# Substitutions in a nanobody designed against a KEOPS complex subunit

Target, a KEOPS complex subunit: MAEEHAMEVRWSGDAVLGNLMAEAARQRGFPTDVEVSNGTVVIVVKVNDNDLQSMRDRVDELLVAFSALEEAHEG

Starting nanobody, numbered sequentially along the chain: QLQLVESGGGLVQPGGSLRLSCEASGFTFSLHAMGWYRQAPGKQRELVAFITSNGAEIYADSVKGRFTISRDNAKNTVYLQMNSLRPEDTAIYYCATLRGGLTPWVFSLDYWGKGTPVTVSS

Backbone model:
């Protein structure tokens, strides 16, 4: 069995922004859990890949997407 | 002139806790992603936890639920709260920053601290 690499990306904040982030993660093929609490959400993105560099690249793309969504939401 | 200074490492029993600190200077801290990496003897340096300027937190699977990264922009400091420590957590812990934004942040960081050793031993 090829070696599997895993990590977890978490974010919490405004529910509207968090759901947009969760959608962006799911569109990229990442299983994503959303936990709602008092008008905020915590999203938990699970990242698995059997190639370490591929995992890093995919996480980098996700963080860029999160930054773009946050900037648009604030604007 | 960019400077990262780690502290808070030491010797601790399994199940114990430590809080690492990394004080940064020479750049606009609030606009930079910050990370903690570790390297055990004979192993490659690996990501432990990472926090973006926008507050996203990334954790290695091996530490999720036990470690928490946080930042205090007023003090130019990033923290790593390490709970439920295990012998496998023994390593030198390094603070690092990503120059120029979010990408490429992972494992190609341009600036590192000198490290703070953590030993977990029964």
């Amino acid at each position: 069995m090829a070696e599997e690499h895993a990590m977890e990306v978490r974010w919490s904040g405004d529910a509207v922004l968090g759901n947009l982030m969760a959608e962006a993660a799911r569109q990229r093929g990442f299983p994503t859990d959303v936990e709602v609490s008092n008008g905020t959400v915590v999203i938990v993105v699970k990242v698995n890949d059997n190639d370490l560099q591929s995992m890093r690249d995919r996480v980098d793309e996700l963080l860029v997407a999160f930054s773009a969504l946050e900037e648009a939401h604030e604007g | 002139q960019l400077q990262l200074v780690e502290s808070g490492g030491g010797l601790v029993q399994p199940g114990g806790s430590l809080r690492l600190s990394c004080e940064a200077s020479g750049f606009t801290f609030s606009l930079h992603a910050m990370g903690w990496y570790r390297q055990a003897p004979g192993k490659q340096r690996e990501l432990v936890a990472f926090i973006t300027s926008n507050g996203a937190e990334i954790y290695a699977d091996s530490v999720k639920g036990r470690f928490t990264i946080s930042r205090d922009n007023a003090k130019n400091t990033v923290y790593l709260q390490m709970n439920s420590l295990r012998p496998e957590d023994t390593a030198i812990y390094y603070c690092a920053t990503l120059r120029g934004g979010l990408t490429p942040w992972v494992f190609s960081l341009d600036y590192w601290g000198k490290g703070t050793p953590v030993t977990v031993s029964s």

All structures and binding effects described here were predicted by computation, and none was measured experimentally.

## 1. Tyr59 to Asn

With Tyr59 in CDR2 changed to Asn, the nanobody was expected to be a weaker binder than the starting design, the first incumbent. The tyrosine had packed against target Arg10 and shared a backbone hydrogen bond with target Glu8. The variant could not be placed reliably, so its contacts were unknown.

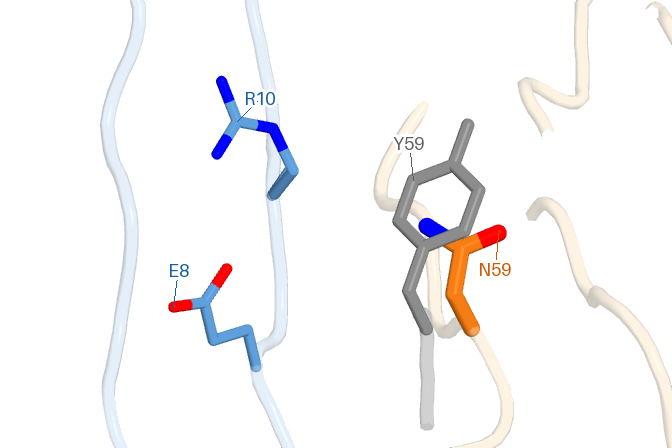
Tyr59 to Asn, with the old side chain in gray, the new one in orange and target Glu8 and Arg10 in blue. The close-ups each come from a single predicted structure, whose polar contacts are dashed; the text goes by what most predictions agree on, which may be fewer bonds.

## 2. Tyr59 to Arg

Changing Tyr59 to Arg was also expected to give a weaker binder. No dependable model of the complex emerged, although a positive charge would plausibly be unwelcome where the ring had rested on target Arg10.

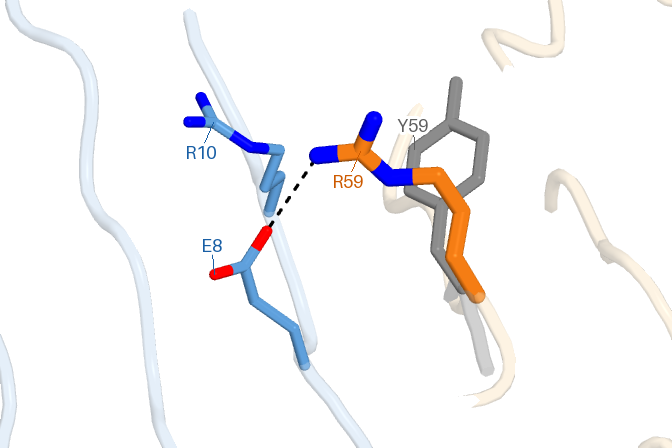
Tyr59 to Arg, beside target Glu8 and Arg10.

## 3. Trp105 to Phe

The design carrying Trp105 to Phe in CDR3 was expected to be a weaker binder. Tryptophan had lain against the target's helical residues Val59 and Asp60 and hydrogen-bonded to Asp60. Phenylalanine is smaller and lacks the indole NH donor, which may explain the loss, but its placement was uncertain.

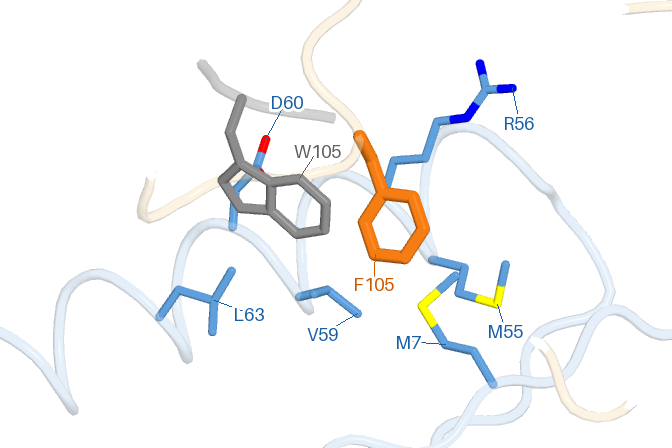
Trp105 to Phe, laid onto the earlier pose, with target residues including Met7, Arg56, Val59 and Asp60.

## 4. Ala56 to Ile

Ala56 to Ile in CDR2 was expected to make a much stronger binder, and this design became the incumbent. Alanine had only grazed target Arg10, Trp11 and Leu63, whereas isoleucine packed against Leu63 and Phe66 on the target helix. Binder Leu102 also gained contact with target Leu63. The larger aliphatic side chain probably covered a hydrophobic patch that a methyl group could hardly reach.

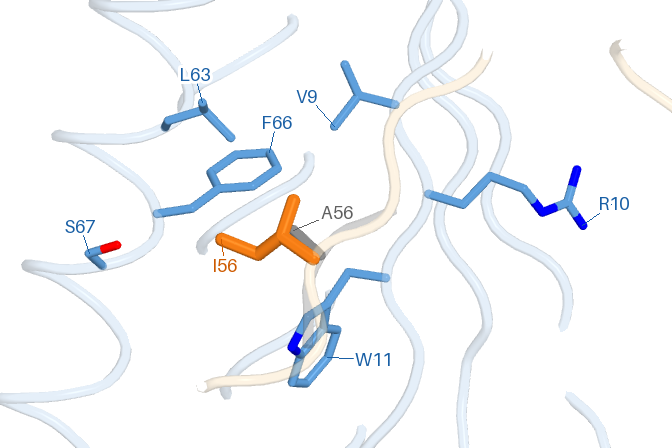
Ala56 to Ile, among target residues including Arg10, Trp11, Leu63 and Phe66.

## 5. Tyr59 to Arg

On the Ile56 background, Tyr59 to Arg was expected to yield a much weaker binder. Arginine kept the backbone hydrogen bond to target Glu8 and added a salt bridge to it, but brought its charge close to target Arg10. Packing was also lost between binder Lys64 and target Glu8, and between binder Trp105 and target Asp60. Repulsion and poorer packing apparently outweighed the new ion pair.

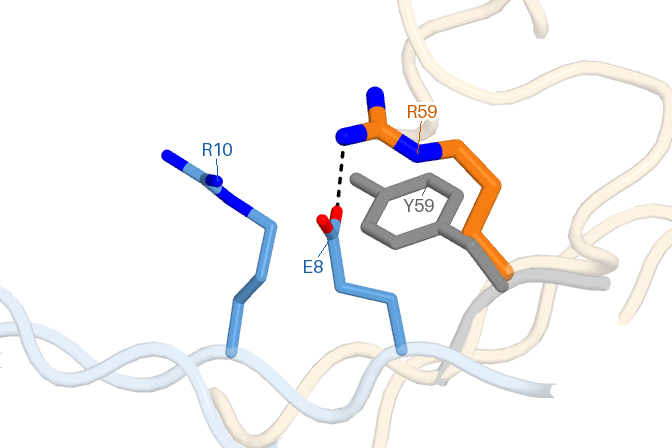
Tyr59 to Arg, shown with target Glu8 and Arg10.

## 6. Leu102 to Tyr

A weaker binder was expected from Leu102 to Tyr in CDR3. Leucine had contacted target Leu63, and tyrosine extended this to target Val64 and Ser67. The wider footprint did not explain the decline.

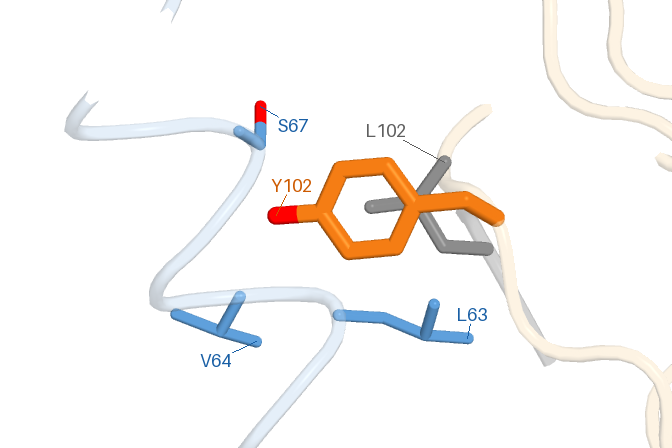
Leu102 to Tyr, near target Leu63, Val64 and Ser67.

## 7. Tyr59 to Gly

The Tyr59 to Gly design was expected to be a much weaker binder. The backbone bond to target Glu8 survived, but nothing replaced the ring against target Arg10. Binder Lys64 gained a salt bridge to target Glu8 and binder Leu102 reached target Val64, evidently without compensating. Glycine may also have loosened the backbone that paired with the target strand.

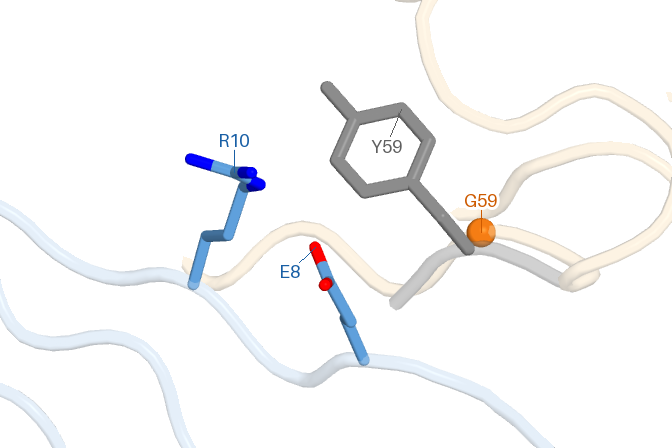
Tyr59 to Gly, beside target Glu8 and Arg10.

## 8. Trp105 to Asp

Trp105 to Asp was expected to produce a much weaker binder. In the incumbent, tryptophan touched target Met7, Arg56, Val59 and Asp60, hydrogen-bonding to the last. The variant had no trustworthy binding geometry. A short carboxylate would presumably forfeit that packing and could repel target Asp60.

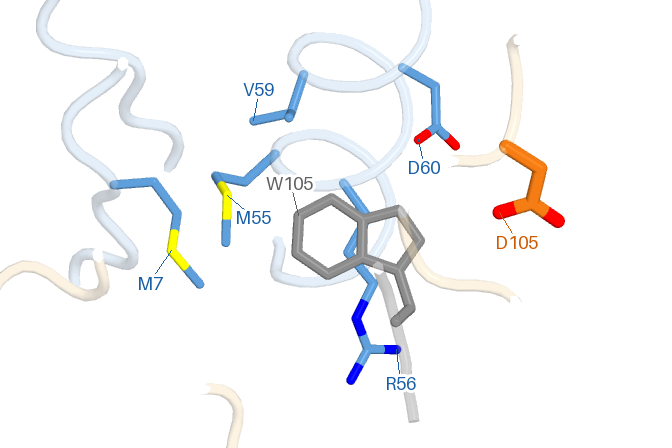
Trp105 to Asp, laid onto the earlier pose, with target Met7, Met55, Arg56, Val59 and Asp60.

## 9. Ile56 to Phe

With Ile56 changed to Phe, the nanobody was expected to be a much weaker binder. The ring retained contact with target Leu63 and Phe66 and also reached target Trp11 and Met21, while binder framework residue Leu47 lost its contact with target Met7. The bulkier side chain may have been accommodated at the expense of the fit elsewhere.

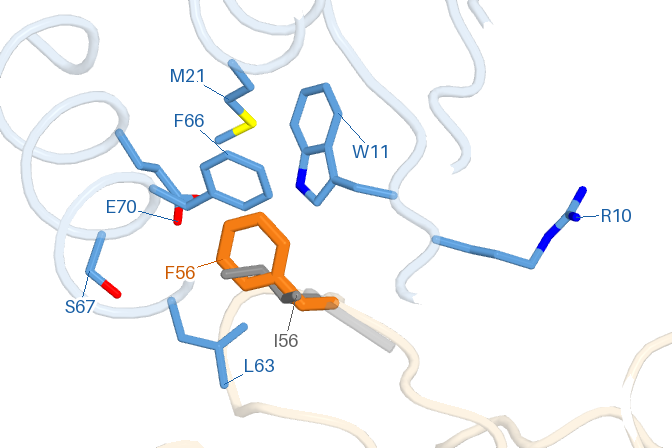
Ile56 to Phe, among target residues including Trp11, Met21, Leu63 and Phe66.

## 10. Trp105 to Thr

A much weaker binder was expected from Trp105 to Thr. In place of the indole's broad packing and hydrogen bond, threonine made only marginal contact with target Asp60. The nanobody shifted on the target and its Leu102 came away from target Leu63, suggesting that tryptophan had helped to seat CDR3.

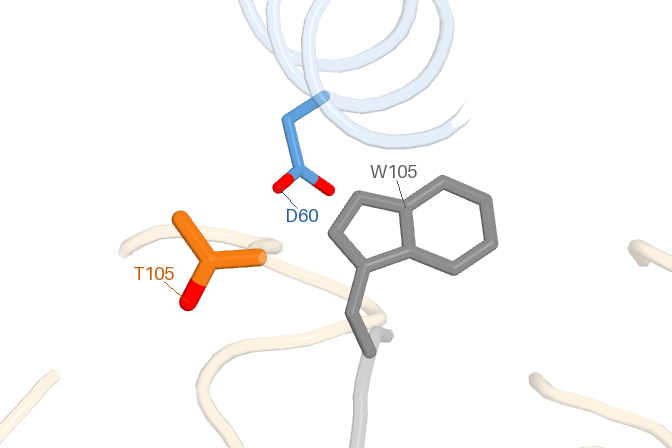
Trp105 to Thr near target Asp60, with the old binder laid onto the new pose.

## 11. Ile58 to Val

The design with Ile58 to Val in CDR2 was expected to be a stronger binder and replaced the incumbent. Valine preserved the contacts with target Met7 and Leu63 and added target Val59, although binder Asn54 lost a hydrogen bond to target Glu70. The shorter branched side chain perhaps settled more comfortably between the target's strand and helix.

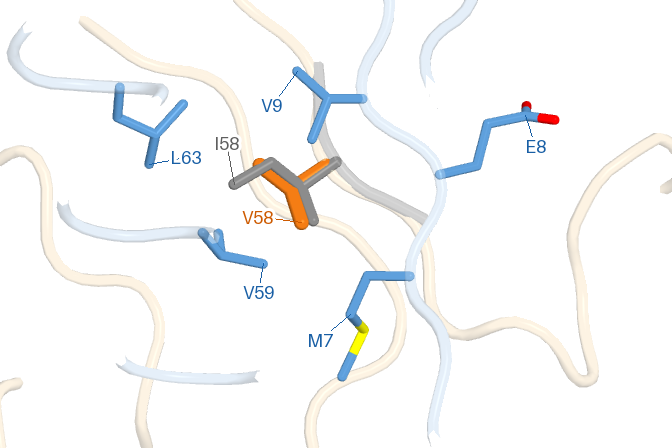
Ile58 to Val, with target Met7, Glu8, Val9, Val59 and Leu63.

## 12. Trp105 to Gln

Introduced alongside Ile56 and Val58, Trp105 to Gln was expected to give a much weaker binder. Glutamine merely brushed target Asp60, reproducing neither the hydrogen bond nor the packing against target Met7, Arg56 and Val59. A flexible side chain with a donor group seemed to be no substitute for the large, rigid ring.

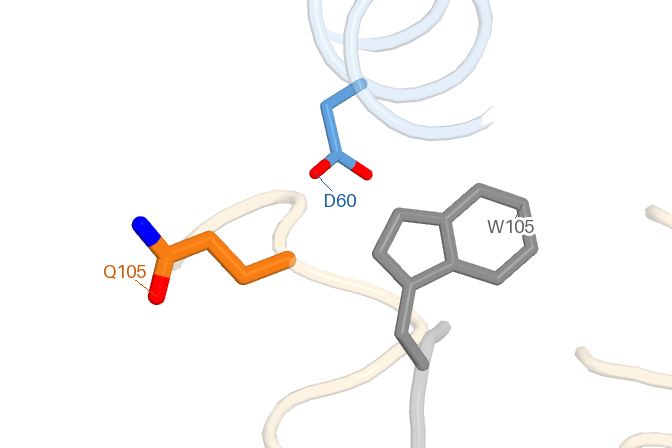
Trp105 to Gln beside target Asp60, with the old binder superposed on the new pose.

## 13. Tyr59 to Gly

Tyr59 to Gly, now on the Val58 background, was again expected to make a much weaker binder. As before, the backbone bond to target Glu8 remained and packing against target Arg10 disappeared. The repetition supported a role for the tyrosine side chain beyond main-chain pairing.

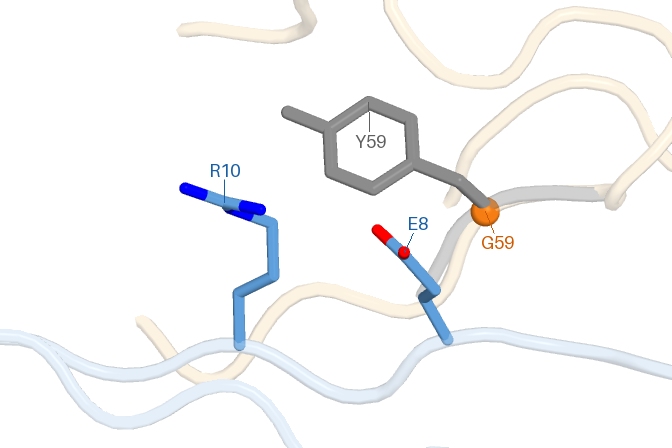
Tyr59 to Gly, shown with target Glu8 and Arg10.

## 14. Asn54 to Gly

A stronger binder was expected from Asn54 to Gly in CDR2, and the substitution was carried forward. Asparagine had rested against target Glu70, whereas glycine scarcely reached that residue or target Trp11. Binder Ile56 now packed against Glu70 instead. Removing the side chain may have let the loop bring Ile56 closer to the helix.

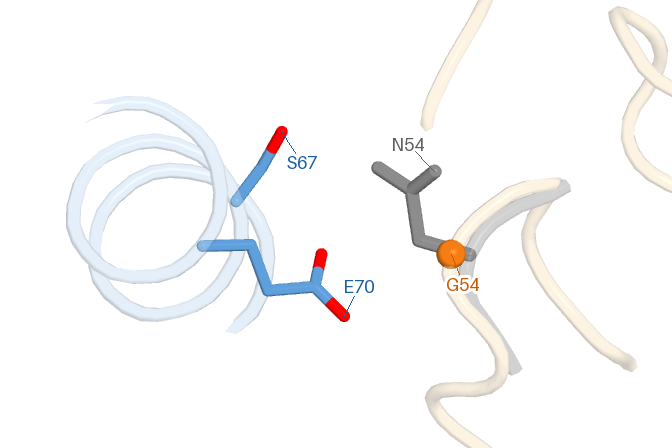
Asn54 to Gly, near target Ser67 and Glu70.

## 15. Pro104 to Val

Changing Pro104 to Val in CDR3 was expected to yield a much weaker binder. Proline had packed against target Leu63, but valine only skimmed it and target Asp60. Binder Val58 gained contact with target Val9, while binder Glu57 and Trp105 lost their packing against target Arg10 and Asp60, respectively. Binder Lys64 also approached the like-charged target Lys46. Proline's rigidity probably helped to position the neighbouring tryptophan.

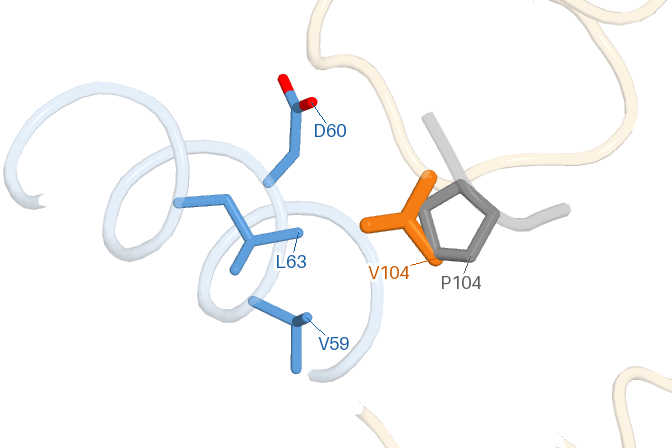
Pro104 to Val, with target Val59, Asp60 and Leu63.

## 16. Ile56 to Val

The Ile56 to Val design was expected to be a binder of similar strength, so the incumbent stayed. Valine held the contacts with target Leu63 and Phe66 and exchanged target Glu70 for Trp11. Either branched aliphatic residue appeared sufficient to cover this patch.

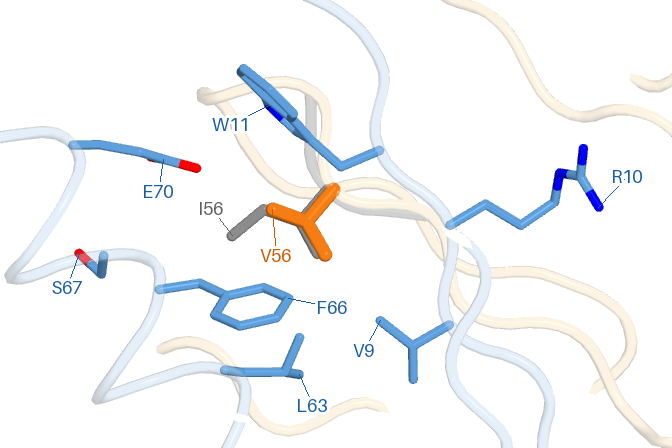
Ile56 to Val, among target residues including Trp11, Leu63, Phe66 and Glu70.

## 17. Ile56 to Lys

Ile56 to Lys was expected to produce a much weaker binder. Isoleucine had contacted target Leu63, Phe66 and Glu70, whereas the variant could not be positioned with confidence. Despite the nearby glutamate, burying a charge against the two hydrophobic residues was probably costly.

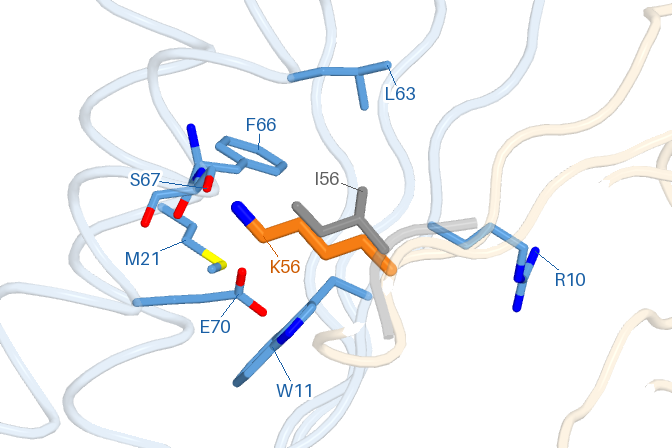
Ile56 to Lys, laid onto the earlier pose, with target residues including Trp11, Leu63, Phe66 and Glu70.

## 18. Phe107 to Trp

With Phe107 in CDR3 changed to Trp, the nanobody was expected to be a comparable binder, and the substitution was not retained. Tryptophan packed against target Arg56, which phenylalanine had hardly touched in the incumbent. The added contact brought no evident benefit, perhaps because it was peripheral.

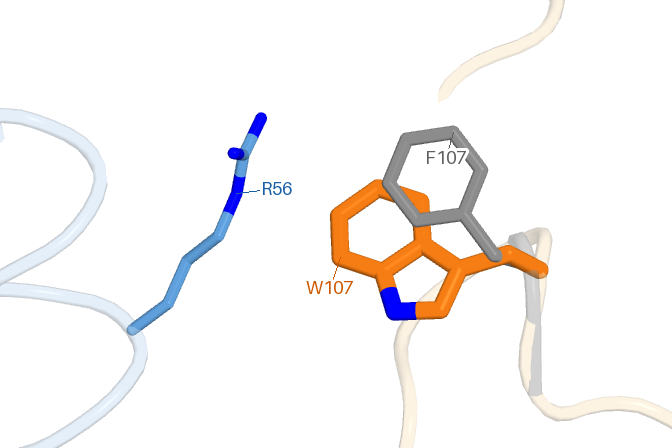
Phe107 to Trp, beside target Arg56.

## The best design and what the predictions favored

The best sequence overall was that of design 14: QLQLVESGGGLVQPGGSLRLSCEASGFTFSLHAMGWYRQAPGKQRELVAFITSGGIEVYADSVKGRFTISRDNAKNTVYLQMNSLRPEDTAIYYCATLRGGLTPWVFSLDYWGKGTPVTVSS

It combined Asn54 to Gly, Ala56 to Ile and Ile58 to Val. It was expected to be a much stronger binder than the starting nanobody, and its interface was modelled with confidence.

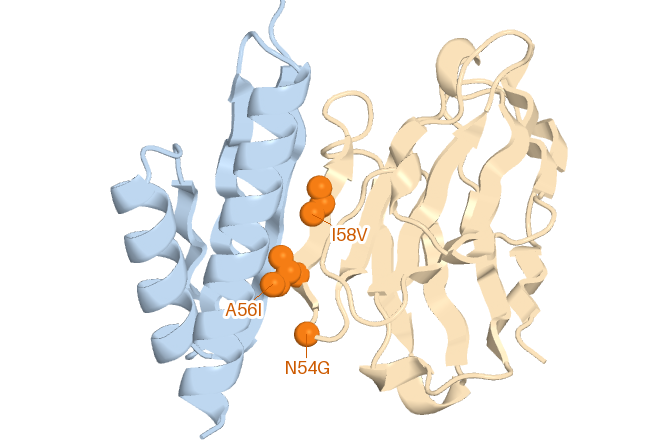
The final complex, with the target in pale blue, the binder in pale orange and the side chains that differ from the start as orange spheres.

The predictions favored a binder that paired with the target's strand while covering the hydrophobic face of its helix. Binder Glu57 and Tyr59 made backbone hydrogen bonds to target Arg10 and Glu8, respectively, and both packed against Arg10. Tyrosine was preferred at position 59 over Asn, Arg and Gly. Framework residues Leu47, Asp61 and Lys64, which were not varied, contacted target Met7, Ala6 and Glu8, in that order.

On the helix, target Leu63 was surrounded by binder positions 56, 58, 102 and 104. Position 56 was best served by a medium, branched hydrophobic residue, Ile or Val, with Ala apparently too small, Phe too bulky and Lys too polar. Val was favored over Ile at 58, Leu over Tyr at 102, Pro over Val at 104, and Gly over Asn at nearby 54. Binder Trp105 combined broad packing with a hydrogen bond to target Asp60, and none of Phe, Asp, Thr or Gln matched it.

The predictions argued against shrinking Tyr59 or Trp105, placing a positive charge beside target Arg10 or in the hydrophobic patch, and enlarging side chains merely to touch more of the target.